Q: What are the two sequences?

A: The target, a bacterial transcriptional regulator or one domain of it: MPMIATFYGIVIYMYWGDHPPPHLHAIYGGEEAILSIETGEIIAGALSRRTHRLVREWIILRQAELLDNWRKAENFVPLERVPGPDDADPDQNS

The starting binder, a nanobody: QVQLQESGGGLVQPGGSLRLSCAASGRIRSIHHASWFRQAPGKEREFVAVAIKLLGRTFYADSVQGRFTVSRDDAKNTVYLQMNSLKPEDTAVYYCAIDASTDDGRNLEYWGQGTQVTVSS

Folding the sequences together gives this model.
Amino acid sequence: MPMIATFYGIVIYMYWGDHPPPHLHAIYGGEEAILSIETGEIIAGALSRRTHRLVREWIILRQAELLDNWRKAENFVPLERVPGPDDADPDQNS
Amino acid sequence: QVQLQESGGGLVQPGGSLRLSCAASGRIRSIHHASWFRQAPGKEREFVAVAIKLLGRTFYADSVQGRFTVSRDDAKNTVYLQMNSLKPEDTAVYYCAIDASTDDGRNLEYWGQGTQVTVSS
Repeated sequence: MPMIATFYGIVIYMYWGDHPPPHLHAIYGGEEAILSIETGEIIAGALSRRTHRLVREWIILRQAELLDNWRKAENFVPLERVPGPDDADPDQNS
Repeated sequence: QVQLQESGGGLVQPGGSLRLSCAASGRIRSIHHASWFRQAPGKEREFVAVAIKLLGRTFYADSVQGRFTVSRDDAKNTVYLQMNSLKPEDTAVYYCAIDASTDDGRNLEYWGQGTQVTVSS
């Protein structure tokens, strides 16, 4: 599924067959941006300052899971849902 | 509120062409991502193509690159998949998926129920 997360009204997409650097799409309201998974910065498009901060913080929090999904996308393998910033990690036992 | 209706599927000979349509109805402000997926019996659903509003980008699975073309008509809230040079391995149920902004300001992912494409001699 290309939608890999949703939180605070923001929806997050990742697609197969896309180009480096590792990135994702964030959509909120009528705004869309492409963000680097490595830095959390906007590569293209635009988000409000607040929405960008929320997505960047989430990217850093979930960076390992997001990079794992990027590798899956490069190999045309199904992607995994990534927990939101306030969610527990449902697939892991610590 | 948003409903997707796929059409254009059917039976076609190898080498033939089909054009799939996906009409979105309901209170849609804009479509951000419009994509096609397919699922053959006994296989996982796989990505086929996407048309993205931002920068007008399109992406295709390697297996269909050069044969399929995704397009969109935003005035009609409709997404198309032109499928040329069809092969038996393209046989699958084809699903349309969109991310759309609605009048209430939400962005949601919507899926159609699918249309069957069968390529056989």

Q: Where do they meet?

A: The binder covers target strands carrying Val11, Tyr13, Tyr15, His25, Ile27 and Glu32, along with loops carrying Met3, Trp16, Asp18 and Gly29. All three CDRs and some framework residues take part. Numbering is sequential along each chain, not an antibody scheme. Every structure and effect on binding here is computed, not measured.

Q: Does replacing the binder's Asp99 with Leu reduce its affinity?

A: No, predicted affinity increases greatly. In CDR3, Asp99 hydrogen-bonds to target Tyr13 and lies against Ile27. Leu gives up the bond but touches both residues and reaches target Val11, while the binder's Glu109 now bonds to Tyr13. This largely hydrophobic patch probably suits a hydrocarbon better than a charge. The variant becomes the running best.

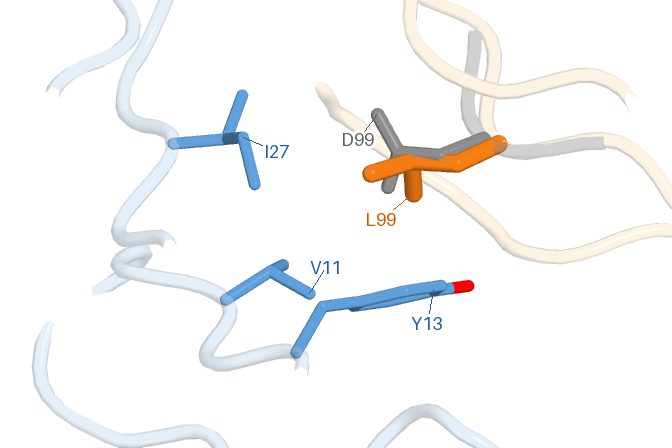
Asp99 to Leu beside target Val11, Tyr13 and Ile27, with the old side chain gray, the new one orange and target residues blue. Dashes in these pictures mark polar contacts in a single prediction; the description keeps to bonds found in a majority of the models.

Q: Would His32 to Tyr with Asn107 to Asp make binding worse or better?

A: Neither, by prediction. In CDR1, Tyr32 keeps the histidine's contacts with target Ile27 and Gly30 and adds a hydrogen bond to the Gly30 backbone. In CDR3, Asp107 meets target Ile27 and the Gly29 backbone as Asn did. The binder's Leu99 loses target Val11, and its Arg57 loses Ile34, perhaps cancelling any gain. Neither replacement is kept.

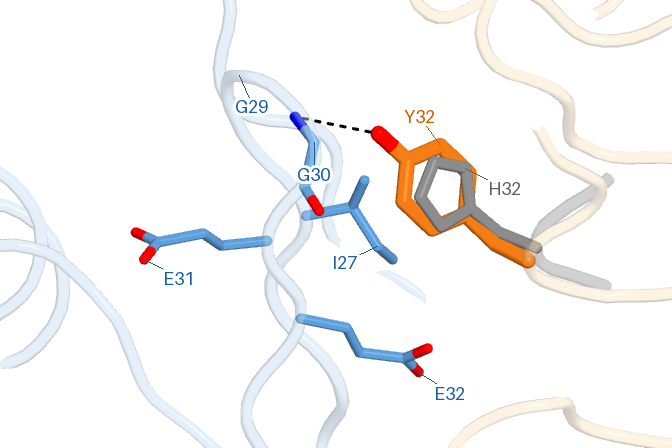
His32 to Tyr near target Ile27, Gly29 and Gly30.

Q: True or false: His32 to Tyr alone would boost affinity.

A: False; predicted affinity goes down. Tyr32 now bonds to the backbone of target Gly29, and the binder's Asn107 loses its own bond there. The two may compete, and the previous variant suggests that Asp107 offsets the tyrosine's cost. His32 stays.

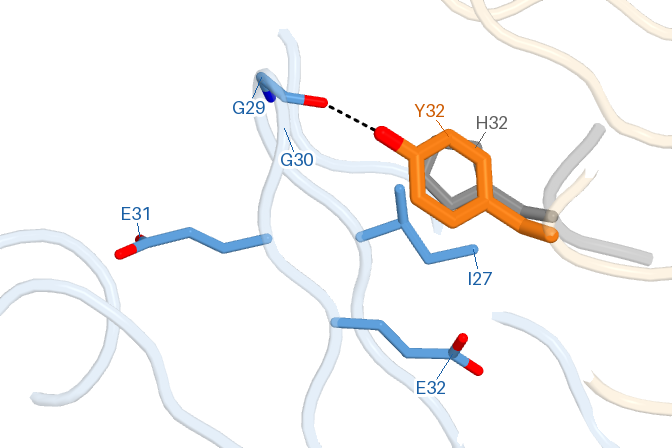
His32 to Tyr beside target Ile27, Gly29 and Gly30.

Q: After Leu54 to Tyr and Leu99 to Val, does the binder attach better?

A: No, it is predicted to attach far less well. In CDR2, Leu54 rests on target Glu32, Ala33, Ile34 and Gly45; Tyr keeps only Glu32 and Gly45. The shorter Val99 holds target Tyr13 but falls short of Val11 and Ile27. Both positions lose hydrophobic contact, so either could be responsible, and both leucines stay.

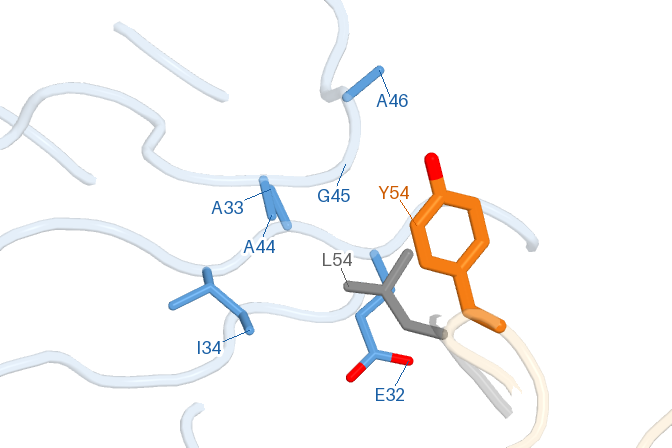
Leu54 to Tyr among target Glu32, Ala33, Ile34 and Gly45.

Q: Does Leu99 to Ser leave affinity intact?

A: No, predicted affinity drops. Ser hydrogen-bonds to target Tyr13, as the original Asp did, but lacks leucine's reach to Val11 and Ile27. The binder's Asn107 also loses its bond to target Gly29. A polar bond here seems a poor trade for nonpolar contact, and the running best stands.

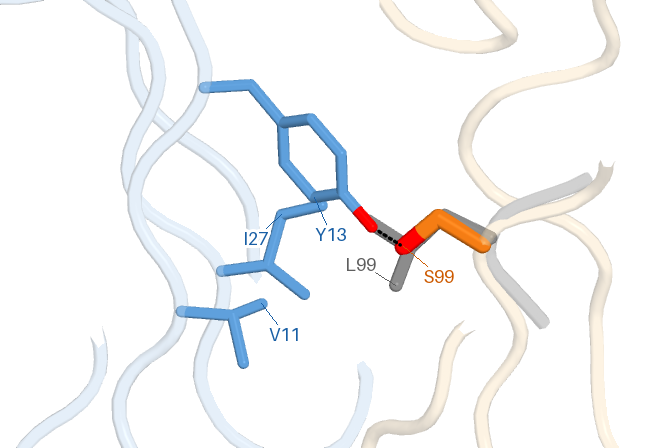
Leu99 to Ser beside target Val11, Tyr13 and Ile27.

Q: Do His33 to Phe and Glu109 to Tyr reduce affinity?

A: Yes, predicted affinity falls sharply, and the binder has no reliable placement. In CDR1, His33 sits among target Tyr13, Tyr15, His25 and Glu32, hydrogen-bonding to Tyr15 and Glu32, which Phe cannot do. In CDR3, Glu109 touches target Met3 and bonds to Tyr13. The pair is discarded, and this variant cannot apportion the blame.

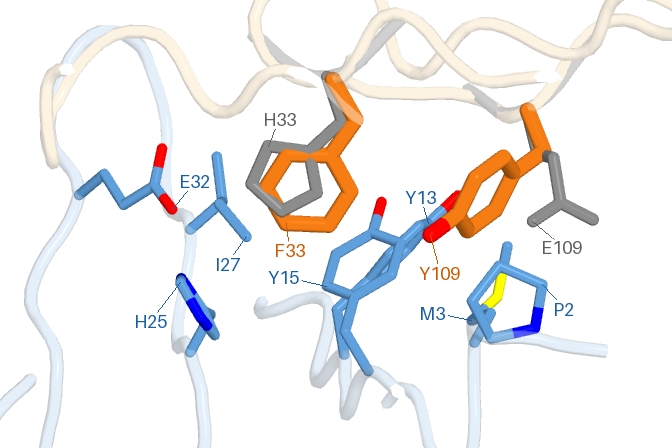
His33 to Phe and Glu109 to Tyr, laid onto the earlier design's pose near target Met3, Tyr13, Tyr15 and Glu32.

Q: Would Arg57 to Gly with Glu109 to Ile make binding worse or better?

A: Much worse, the predictions say. Arg57, in CDR2, forms a salt bridge with target Asp18 and touches Ile34, whereas Gly makes no lasting contact. Ile109 only grazes target Tyr13, without glutamate's hydrogen bond or its contact with Met3. Losing either charged side chain could matter, and both are retained.

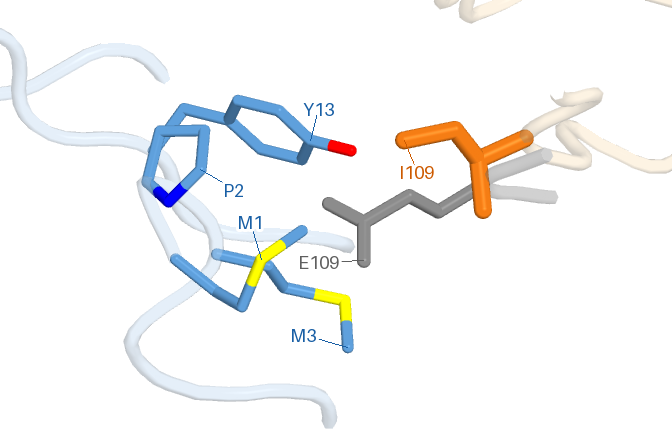
Glu109 to Ile near target Met3 and Tyr13.

Q: True or false: Val50 to Glu with Asn107 to Pro would boost affinity.

A: False; predicted affinity goes far down, and no dependable complex emerges. Val50, in CDR2, lies against target Tyr15, where Glu might bury a charge. Pro107 lacks the amide with which Asn can bond to target Gly29, and it may distort CDR3. Either explanation is plausible, and neither replacement goes forward.

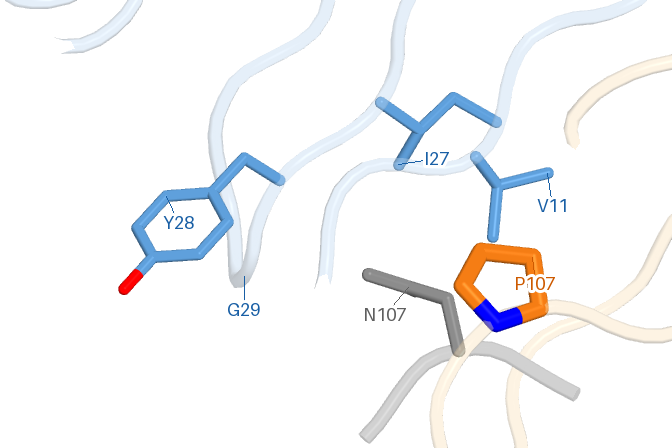
Asn107 to Pro near target Val11, Ile27 and Gly29.

Q: Does the binder attach better after Leu99 to Gly?

A: No, it is expected to attach much less well. Gly leaves target Val11 and Ile27 and only brushes Tyr13. The binder's His33 also loses its bond to target Tyr15 and its contact with His25. Removing the side chain probably leaves a gap and loosens the loop, so Leu99 stays.

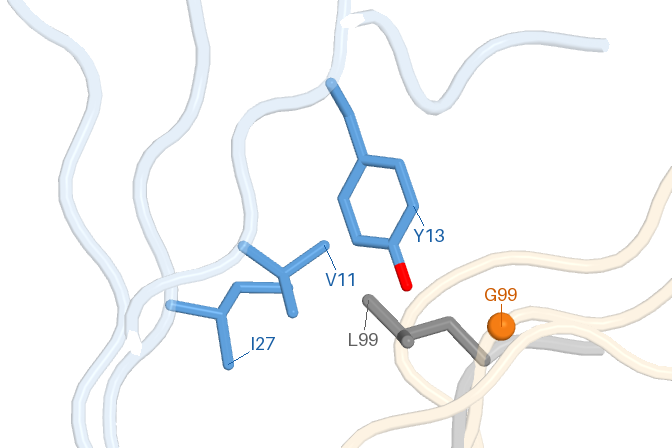
Leu99 to Gly beside target Val11, Tyr13 and Ile27.

Q: Does Glu109 to Tyr, on its own, leave affinity intact?

A: No, predicted affinity drops steeply, with no trustworthy placement of the binder. A bulky, neutral ring may not fit where Glu meets target Met3 and Tyr13. This replacement is enough to account for the earlier result with Phe33, whose own effect remains unknown. Glu109 stays.

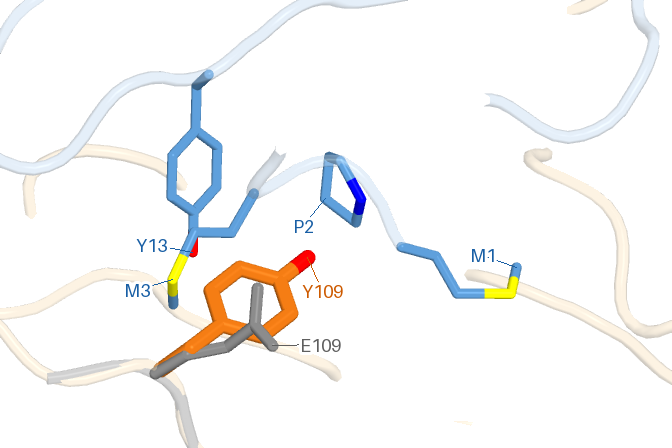
Glu109 to Tyr, laid onto the earlier design's pose near target Met3 and Tyr13.

Q: Does Leu54 to Phe reduce affinity?

A: Yes, predicted affinity decreases. Phe trades target Ala33 for Ala44 while keeping Glu32, Ile34 and Gly45. Meanwhile the binder's His33 loses its bond to target Glu32 and its contact with His25. The ring may nudge CDR1 out of place, which would also fit the variant containing Tyr54. Leu54 stays.

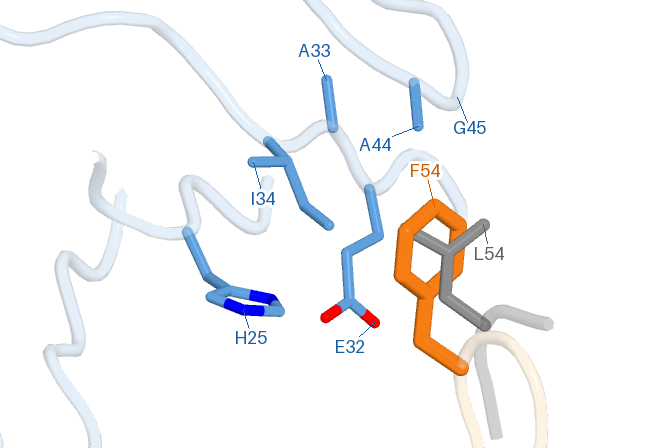
Leu54 to Phe among target Glu32, Ala33, Ile34, Ala44 and Gly45.

Q: Would Leu55 to Asp, Leu99 to Ala and Asn107 to Asp together make binding worse or better?

A: Better, by prediction. Asp107 keeps target Ile27 and bonds to the backbone of Gly30 as well as Gly29. In CDR2, position 55 stays marginal, skimming target Ile34 instead of Ala44. Ala99 touches only target Tyr13, and the binder's Glu109 loses its bond to that residue. Elsewhere, the binder's Ile52 gains target His25 and its Leu54 gains Ala44. A tighter hold on the glycine loop may make up for the smaller residue at 99, but no replacement can be credited alone. All three enter the running best.

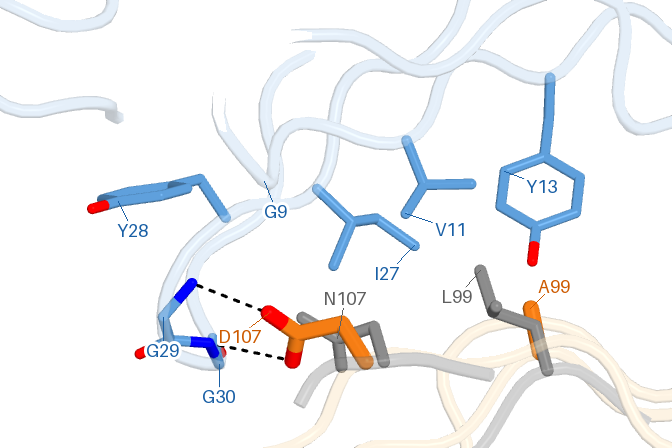
Asn107 to Asp and Leu99 to Ala near target Val11, Tyr13, Ile27, Gly29 and Gly30.

Q: True or false: His32 to Pro, Val50 to Leu and Phe59 to Tyr would boost affinity.

A: False; predicted affinity plunges, and the binder's position becomes uncertain. Pro could bend CDR1 where His32 meets target Ile27 and Gly30. Leu50 adds bulk against target Tyr15, and Tyr59, in CDR2, adds a hydroxyl near target Asp18. Their effects cannot be separated, and none is kept.

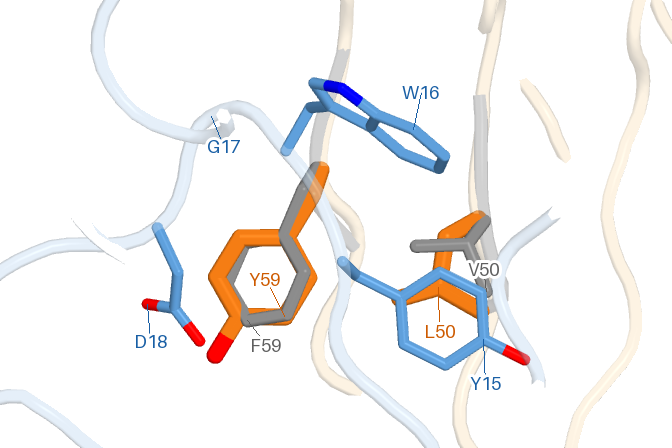
Phe59 to Tyr and Val50 to Leu, laid onto the earlier design's pose near target Tyr15, Trp16 and Asp18.

Q: After Arg57 to Lys and Phe59 to Leu, does the binder attach better?

A: Yes, it is predicted to attach better. Lys57 preserves the salt bridge with target Asp18, and Leu59 rests against Asp18 as Phe did. The unchanged contacts do not explain the gain or show which replacement brings it. Both join the running best.

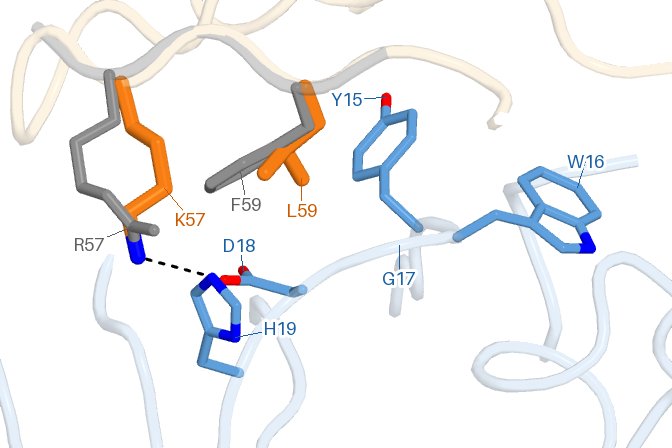
Phe59 to Leu and Arg57 to Lys beside target Trp16, Gly17 and Asp18.

Q: Do Leu59 to Ile and Asp107 to Gly leave affinity intact?

A: Yes, predicted affinity is about the same. Ile59 touches target Gly17 as well as Asp18. Gly107 gives up target Ile27 and the bonds to Gly29 and Gly30, but its backbone bonds to Tyr13. The binder's Glu109 also gains hydrogen bonds with target Met3 and Tyr13. CDR3 seems to find a comparable alternative grip, and the running best is unchanged.

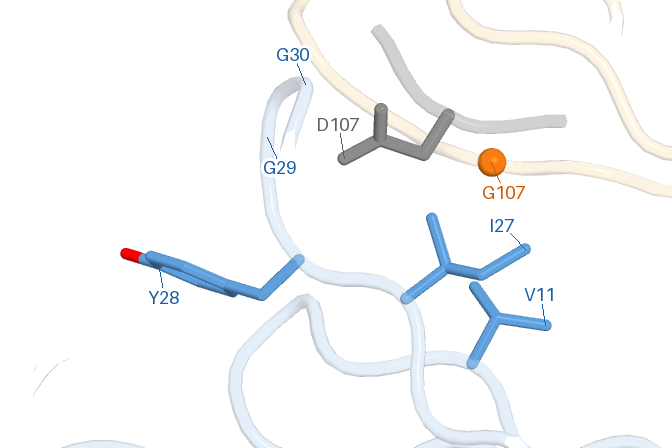
Asp107 to Gly near target Ile27, Gly29 and Gly30.

Q: Does Glu109 to Arg reduce affinity?

A: Yes, predicted affinity decreases greatly, leaving no credible binding arrangement. In the running best, Glu109 simply lies against target Tyr13, so a lost hydrogen bond cannot be the whole story. Given the variants with Tyr and Ile, this spot may depend on glutamate's charge or shape. Glu109 stays.

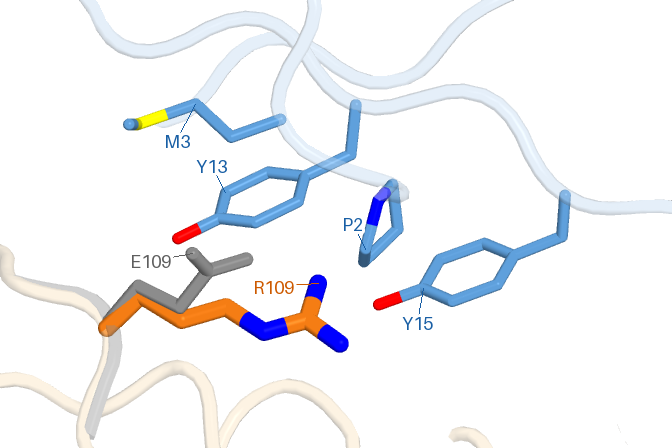
Glu109 to Arg, laid onto the earlier design's pose near target Met3 and Tyr13.

Q: Would Leu108 to Thr make binding worse or better?

A: Neither, in the predictions. Both side chains make only glancing contact with target Tyr13, so this CDR3 position probably contributes little. The binder's Glu109 gains contact with target Met3 and a backbone bond to Tyr13, without clear benefit. The replacement is not kept.

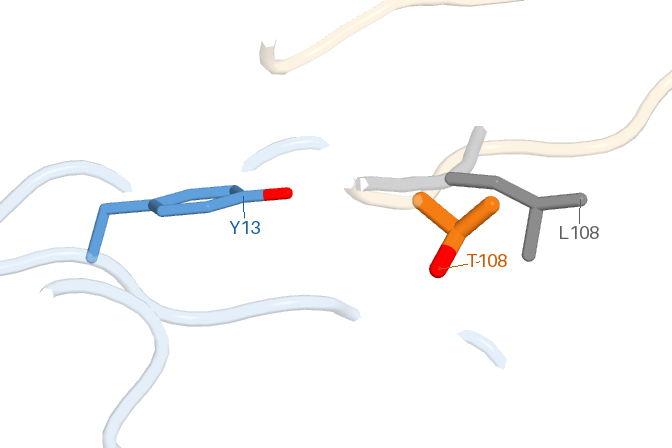
Leu108 to Thr beside target Tyr13.

Q: Which design is best overall?

A: The one with Asp55, Lys57, Leu59, Ala99 and Asp107. It is predicted to bind far better than the start, with a confidently modelled interface.

Its sequence: QVQLQESGGGLVQPGGSLRLSCAASGRIRSIHHASWFRQAPGKEREFVAVAIKLDGKTLYADSVQGRFTVSRDDAKNTVYLQMNSLKPEDTAVYYCAIAASTDDGRDLEYWGQGTQVTVSS

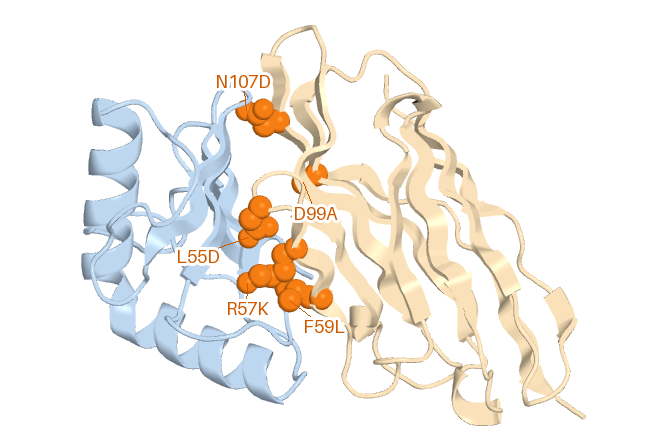
The final complex, with the target pale blue, the binder pale orange and side chains that differ from the start as orange spheres.

Q: What does this target want from a binder?

A: On the strands, the predictions favor a nonpolar side chain at binder position 99 against target Tyr13: Leu, or Ala when accompanied by Asp55 and Asp107. They favor Leu54 over target Ala33 and Ile34, and His32 beside target Ile27. The binder's His33 bonds to target Tyr15 and Glu32, and its Val50 rests on Tyr15, though neither is varied alone. Framework Phe37 and Phe47 cover target Trp16.

Toward the loops, the favored designs have a positive charge at binder position 57 for target Asp18, with an aliphatic residue at 59 beside it. They keep Glu109, and they give CDR3 hydrogen bonds to the target, through Asp107 or an alternative involving Gly107. Binder position 108 looks more forgiving.

The predictions disfavor Asp, Ser or Gly at 99, aromatic rings at 54, Tyr32 without Asp107, and Tyr or Arg at 109. Prolines at 32 or 107 and larger residues at 50 are also suspect, though they appear only in combinations.